The target is the ribosomal silencing factor RsfS from Gammaproteobacteria.

Target sequence: MTTDQLLQIVLLALDDGKGKDIKVIDVRKKTGIADFMVIASGTSERHVRSLADHVIEEAKNNEVQPLGVEGQGGGEWVLVDLGDVIVHVMKPQTREFYQLEKFWQADYSPLYAVAGAAR

Starting minibinder sequence: SEKEKIKKKYMKEFEEIKEKINKEVEKIAKEIRKKGKELGIPKEEREFLAISLIIGVGIAIMLARKALIKFLDQ

Structure prediction before any mutation:
């Protein structure tokens, strides 16, 4: 299975589960731990867990076993490590606060746009 | 195969260690919330610290697992 096929499986699973604000970040030039970071929001703790469970289920249905899953016991944040693709599912408040997508992006344009947050 | 048996053994041991770490992290997060409330710390700040601990440990576990897999696949 190619990384693009895995990415498509993840995106379809998140969209089917009604995931919000789905972002894909190419991190191949930023880190050696994965090719893509995918970040999505769930509207509640239950929705966050349900989205993560659906991603895991669809990956398994396509013969991709997650390398690991973190944060399943809570509902603020769940991480699903599928090897080349790492999926973060978060509540919007947690996602905004930790700004993981900003950290993984190549440039700091969002930081300049939010001048008070960075400088 | 012998290599796959060894890999499966170490991955199982890693997951057992992770389970112990997560149990301790949940205890610490609960203590942060409880003691912060007793000290009059605002809920927002208590939650920030507890959630930061959970996310930080979770990311560290993910990184450690990937490093272990890479080592075992040599």

All the structures and binding outcomes here were computed, and none was measured.

The first variant, I61R/L63V, was predicted to diminish binding sharply. In the starting binder's second helix, I61 had rested against the target's E70, and L63 against its I33. An arginine might seem a natural partner for that glutamate, but the variant could not be placed reliably on the target, and the effects of the two substitutions could not be separated.

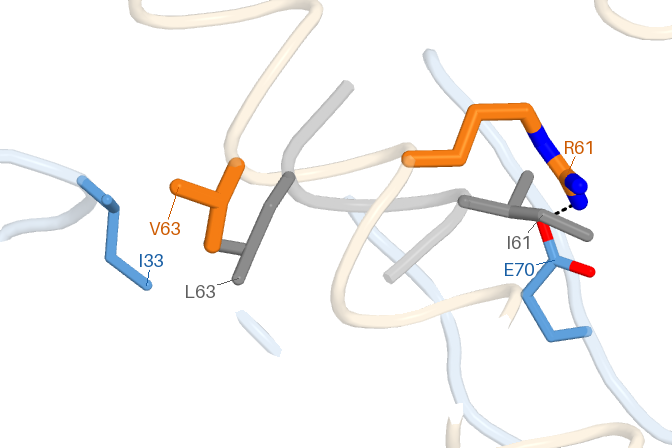
I61R and L63V with target I33 and E70, showing old side chains in gray, new ones in orange and target residues in blue. Each close-up shows one of several predicted models, with close polar atoms joined by dashes; a bond that most other predictions lack is treated as absent in the text.

G56Q/F71L had a positive predicted effect and became the best design so far. Neither of these second-helix positions had made steady contact before. The new glutamine just grazed the target's L111, while L71 stayed off the interface. Some interactions disappeared, including a hydrogen bond from binder S52 to target Y98, so the contacts did not explain the gain.

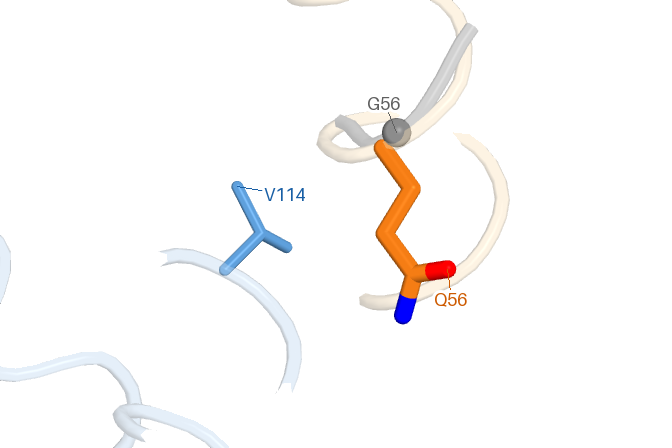
G56Q beside the target's V114.

Adding E44L/I54Y/I69L was predicted to diminish binding. Binder E44 had hydrogen-bonded to the target's Q93, which leucine, with no polar group on its side chain, only brushed. Position 54 still skimmed target W77, and position 69 still leaned on target L67. The lost hydrogen bond was a plausible cause, though it was not tested alone.

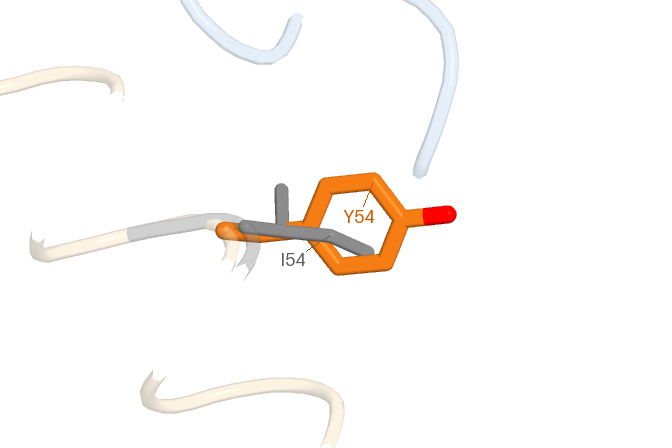
I54Y, with no target residue near enough to draw.

For I51V/K66L, the predicted effect was strongly negative, and no dependable binding arrangement emerged. Binder I51 had sat against target E76. Binder K66 had formed a salt bridge with the target's D81 and hydrogen bonds to the backbone of its I33 and G83. Leucine cannot replace those polar interactions, which probably contributed to the loss.

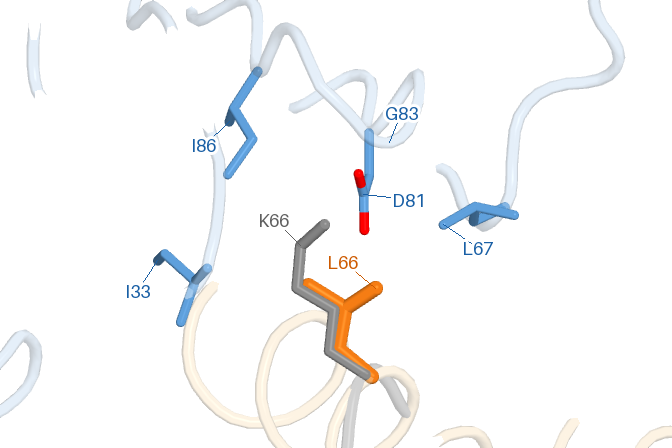
K66L overlaid on the earlier design's pose, with target I33, L67, D81, G83 and I86.

S52G/Q56G was predicted to diminish binding greatly, leaving the binder's placement uncertain. Binder S52 had lain against target Y98, while Q56G restored the starting residue. Glycines a turn apart may have loosened the second helix as well as removing side chains from its surface.

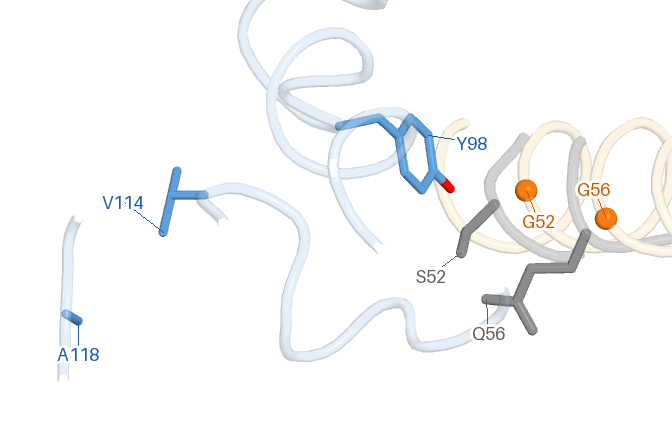
S52G and Q56G with the target's Y98, V114 and A118.

K18R, in the first helix, was predicted to boost binding and was carried forward. The lysine had made a hydrogen bond to the backbone of target V69 and a salt bridge with target E70. Arginine kept both and also packed against E70, as might suit its broad, flat charged group. Farther away, binder I59 gained contact with target Y112, and binder L63 with target L111 and Y112.

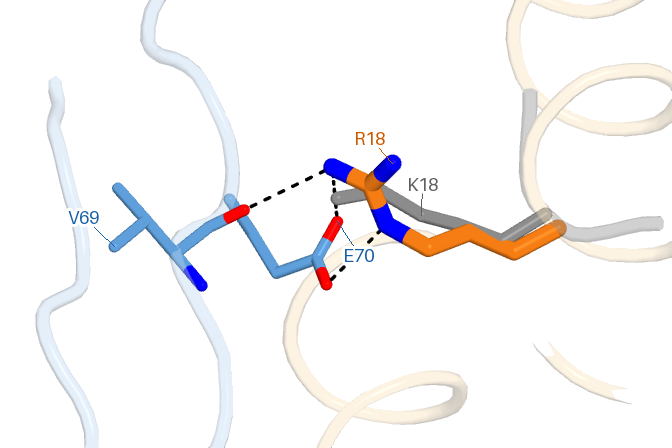
K18R next to the target's V69 and E70.

The predicted effect of F48T/G58N/R65M was strongly negative, with no convincing fit to the target. Binder F48 had covered target Q93, T94 and F97, and G58 had sat close to target E70 and W77. Binder R65 had formed a salt bridge with E70. Reduced packing, crowding where the glycine had been and the missing charge were all possible causes.

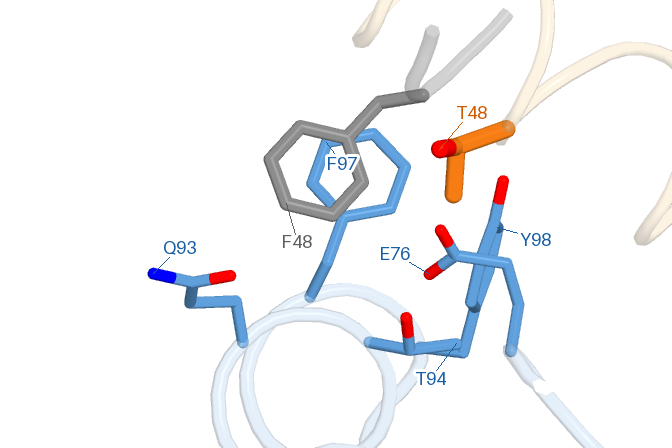
F48T among target E76, Q93, T94, F97 and Y98.

N22V/F48N/I55W was predicted to diminish binding steeply, and the complex could not be modelled with confidence. Binder N22, in the first helix, had only brushed target E70. The other substitutions altered closer contacts: F48 against the target's F97 patch, and I55 against its W77 and Y98. Tryptophan may have been too bulky beside those rings.

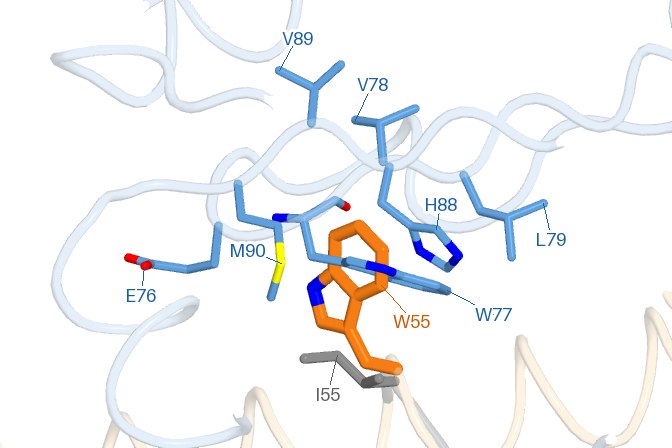
I55W superimposed on the earlier design's pose, with target E76, W77, V78, L79, H88, V89 and M90.

With Q56L/M62V, the predicted effect was negative. Binder Q56 had by now settled against target Y98, whereas leucine found no steady partner. The long, flexible M62 had reached target L79, D81, I86 and Y112, but the shorter valine reached only L79. The binder shifted, gaining other contacts with target Y98 and losing those with L111 and Y112.

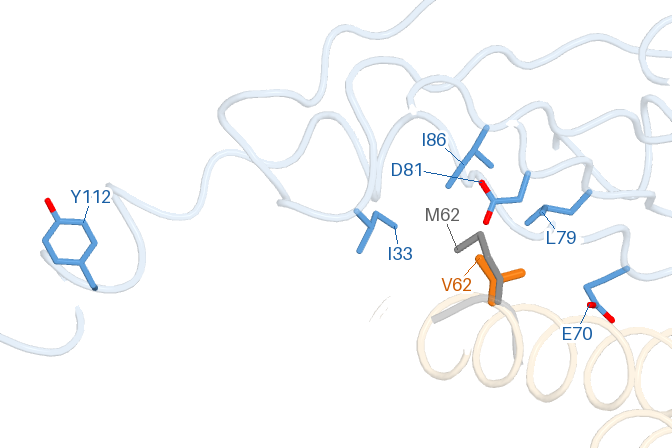
M62V with target I33, E70, L79, D81, I86 and Y112.

E45K/R46Y/F48K was predicted to boost binding, making it the best design so far. Binder positions 45 and 46 had no steady target contact before or after. K48 kept the phenylalanine's contact with target F97 but let go of Q93 and T94. Meanwhile, binder E47 came against F97, and binder I51 against both T94 and F97. The slimmer lysine may have let its neighbours approach, though no single substitution could be credited.

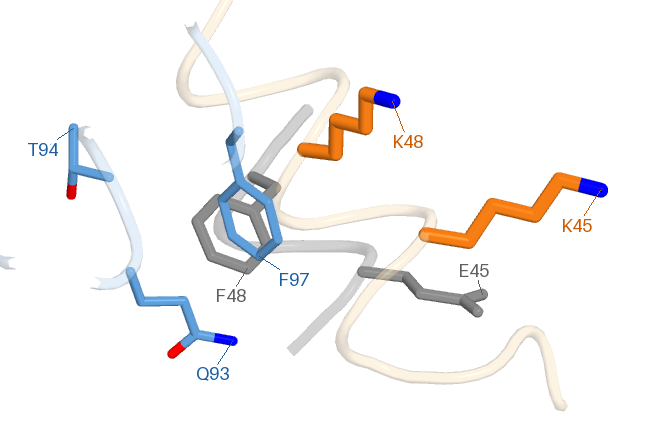
F48K and E45K with the target's Q93, T94 and F97.

I17V left predicted binding essentially unchanged and was not kept. Neither side chain at this first-helix position engaged the target. Binder E47 lost touch with target F97, and binder I51 with target T94, which suggested that those contacts mattered little.

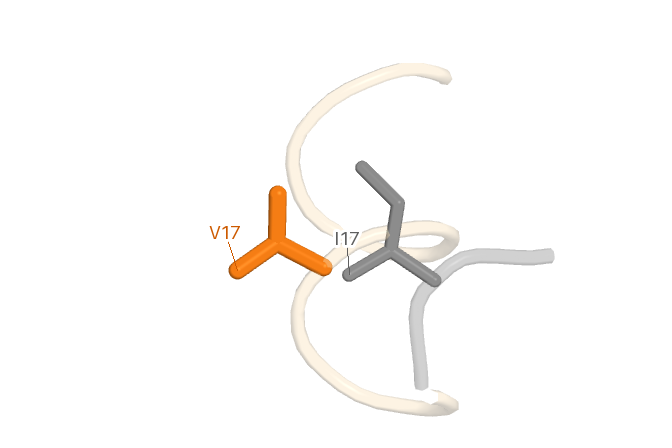
I17V, with no target residue within drawing range.

I61V/L63A/I69V had a large negative predicted effect. All three substitutions shortened hydrophobic side chains. Binder V61 still met target E70, but A63 fell short of target I33 and V69 of target L67. Binder K66 also slipped off target I86. Together, the smaller residues seemed unable to fill this end of the interface.

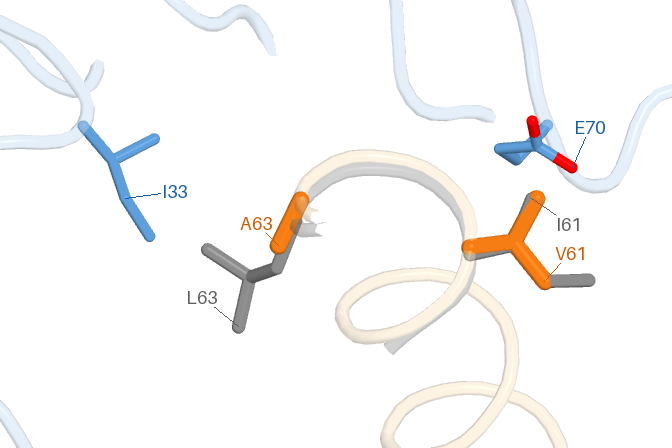
L63A and I61V with target I33 and E70.

S52Y/I55W/I59Y was predicted to diminish binding severely. Binder Y52 stayed on target Y98, adding a backbone hydrogen bond to it and a contact with target L111. W55 kept target W77 and Y98 and reached L100, while Y59 traded packing against target H88 for glancing contacts. However, binder E44, E47 and I51 all came off target F97, so the added bulk may have levered that end of the helix away.

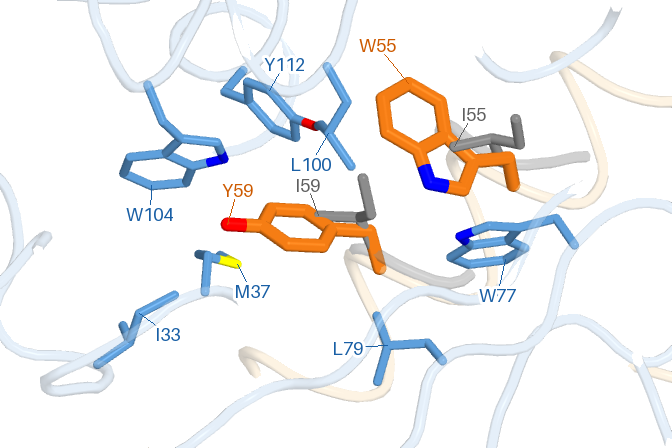
I55W and I59Y amid target I33, M37, W77, L79, L100, W104 and Y112.

On its own, I59F had a negative predicted effect. The phenylalanine retained the contact with target H88 and added target M37. Elsewhere, binder E47, S52 and I54 lost their packing against target F97, Y98 and W77, respectively. The ring apparently extended its own reach at the expense of the helix's overall fit.

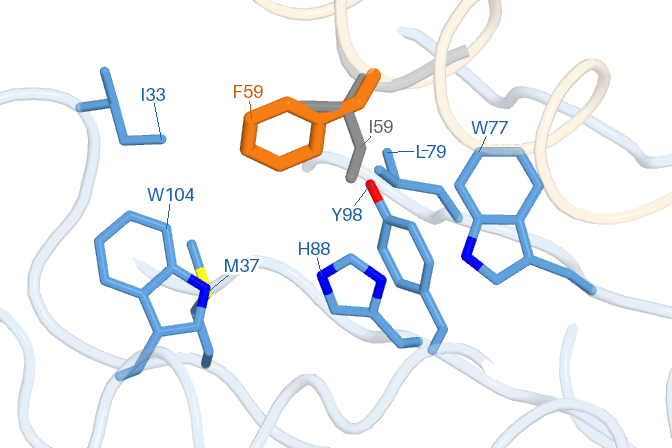
I59F with target I33, M37, W77, L79, H88, Y98 and W104.

The predicted effect of I54T was roughly neutral, so the isoleucine stayed. It had pressed against target W77, which the smaller, more polar threonine only grazed, and binder E47 again left target F97. Close packing at position 54 appeared dispensable.

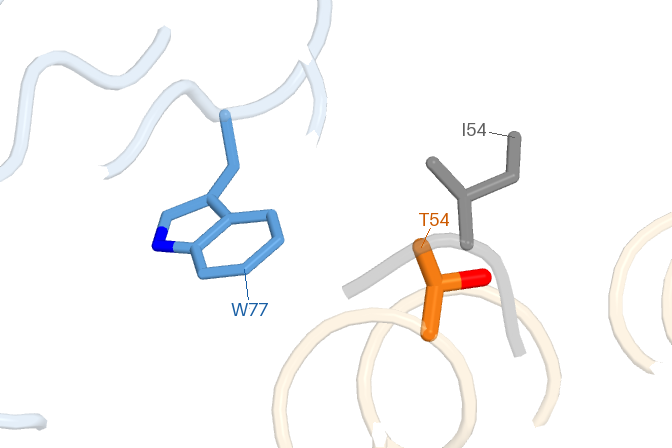
I54T beside the target's W77.

I54M/I55E/I59V was predicted to diminish binding drastically and gave no trustworthy bound structure. Binder I54 and I55 had lain against target W77, with I55 also meeting Y98, and binder I59 had touched target H88. Burying a glutamate among aromatic rings is usually costly, making I55E a likely but unproven cause.

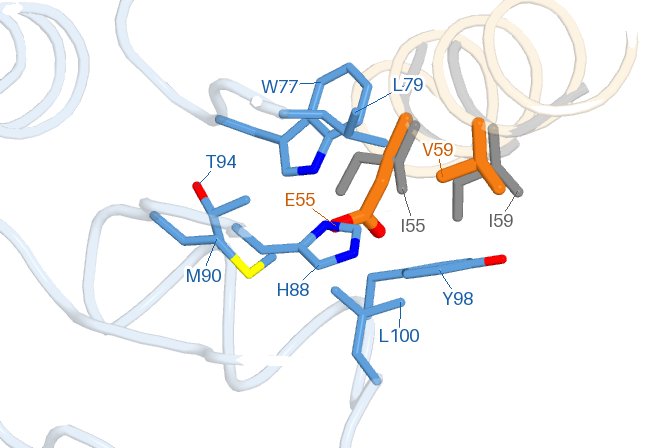
I55E and I59V laid over the earlier design's pose, with target W77, L79, H88, M90, T94, Y98 and L100.

For R18K/K66Y, the predicted effect was strongly negative, and the binder had no well-defined position. Lysine at 18 had supported a bound structure in earlier designs, so suspicion fell mainly on position 66. Like leucine, tyrosine lacks the charged amino group that had tied K66 to target D81 and the backbone of I33 and G83.

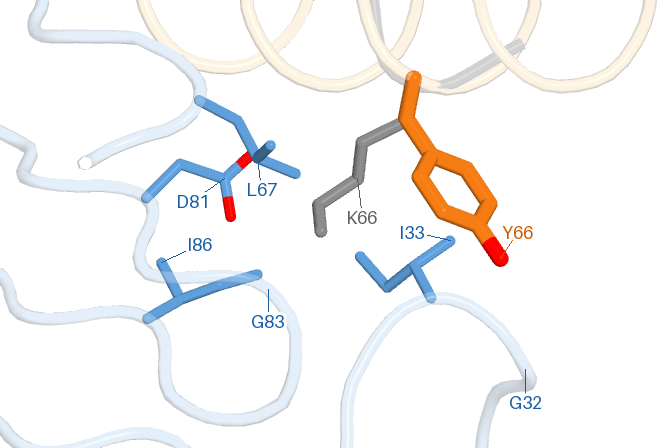
K66Y overlaid on the earlier design's pose, with target G32, I33, L67, D81, G83 and I86.

E44Y/I61Y was predicted to diminish binding greatly, with no reliable complex to inspect. Binder E44 had rested on target F97, and binder I61 on target E70. A tyrosine at 61 might have crowded the salt bridges that binder R18 and R65 made to E70, but either substitution could have been responsible.

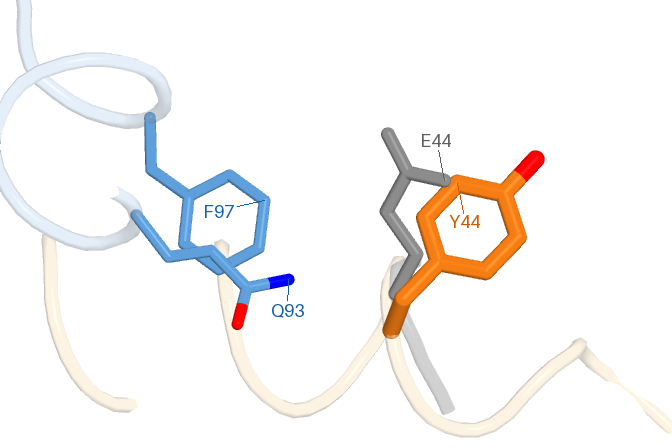
E44Y superimposed on the earlier design's pose, with target Q93 and F97.

I51T/M62W had a large negative predicted effect. The tryptophan kept methionine's contacts with target L79, D81 and I86, reached I33 and W104, and hydrogen-bonded to D81. Binder T51, however, met target E76 in place of T94 and F97. Binder E44 and E47 also left F97, and I59 replaced I54 against target W77. The gains around position 62 apparently could not offset the disruption farther along the helix.

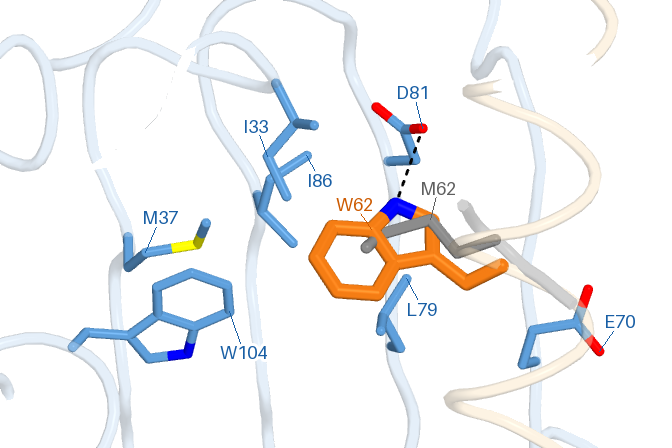
M62W among target I33, M37, E70, L79, D81, I86 and W104.

The best design overall carried K18R/E45K/R46Y/F48K/G56Q/F71L. Together, these substitutions were predicted to boost binding greatly over the start, and the interface was modelled with confidence.

Final sequence: SEKEKIKKKYMKEFEEIREKINKEVEKIAKEIRKKGKELGIPKEKYEKLAISLIIQVGIAIMLARKALIKLLDQ

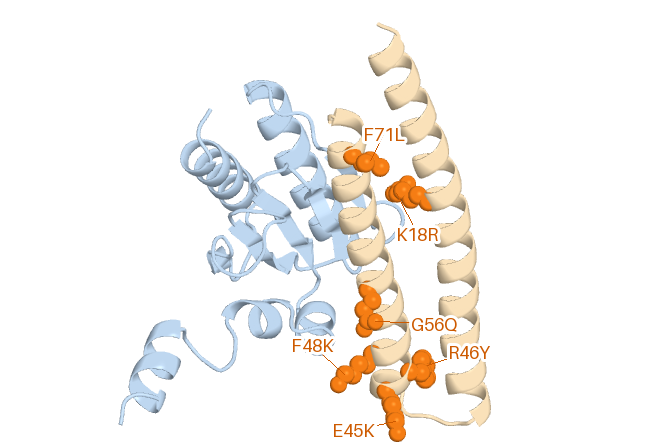
The whole final complex, with the target in pale blue, the binder in pale orange and the side chains that differ from the start as orange spheres.

Against RsfS, the predictions favored a helix with a snug hydrophobic face, supported by positive charges at the target's acidic residues. Binder R18 and R65 paired with target E70, and arginine outperformed lysine at 18. Binder K66 engaged target D81 and the nearby backbone, and both variants that replaced it fared much worse.

Along the hydrophobic face, the predictions favored medium-sized, nonaromatic side chains. These were binder I51 against target T94 and F97, I55 against W77 and Y98, I59 against H88, and M62 across L79, D81 and I86. Binder I61, L63 and I69 completed the face against target E70, I33 and L67. Beside it, binder S52 and Q56 met target Y98, and position 48 needed no aromatic ring, since lysine served against target F97. Binder positions 17 and 54 tolerated smaller residues.

The changes to avoid, judging mostly from combined substitutions, were removing those salt bridges, shortening several hydrophobic residues at once, and putting glycines or a negative charge in the middle of the contact helix. Aromatic residues at 55, 59, 61 or 62 also came with weaker predicted binding, even when they made new contacts of their own.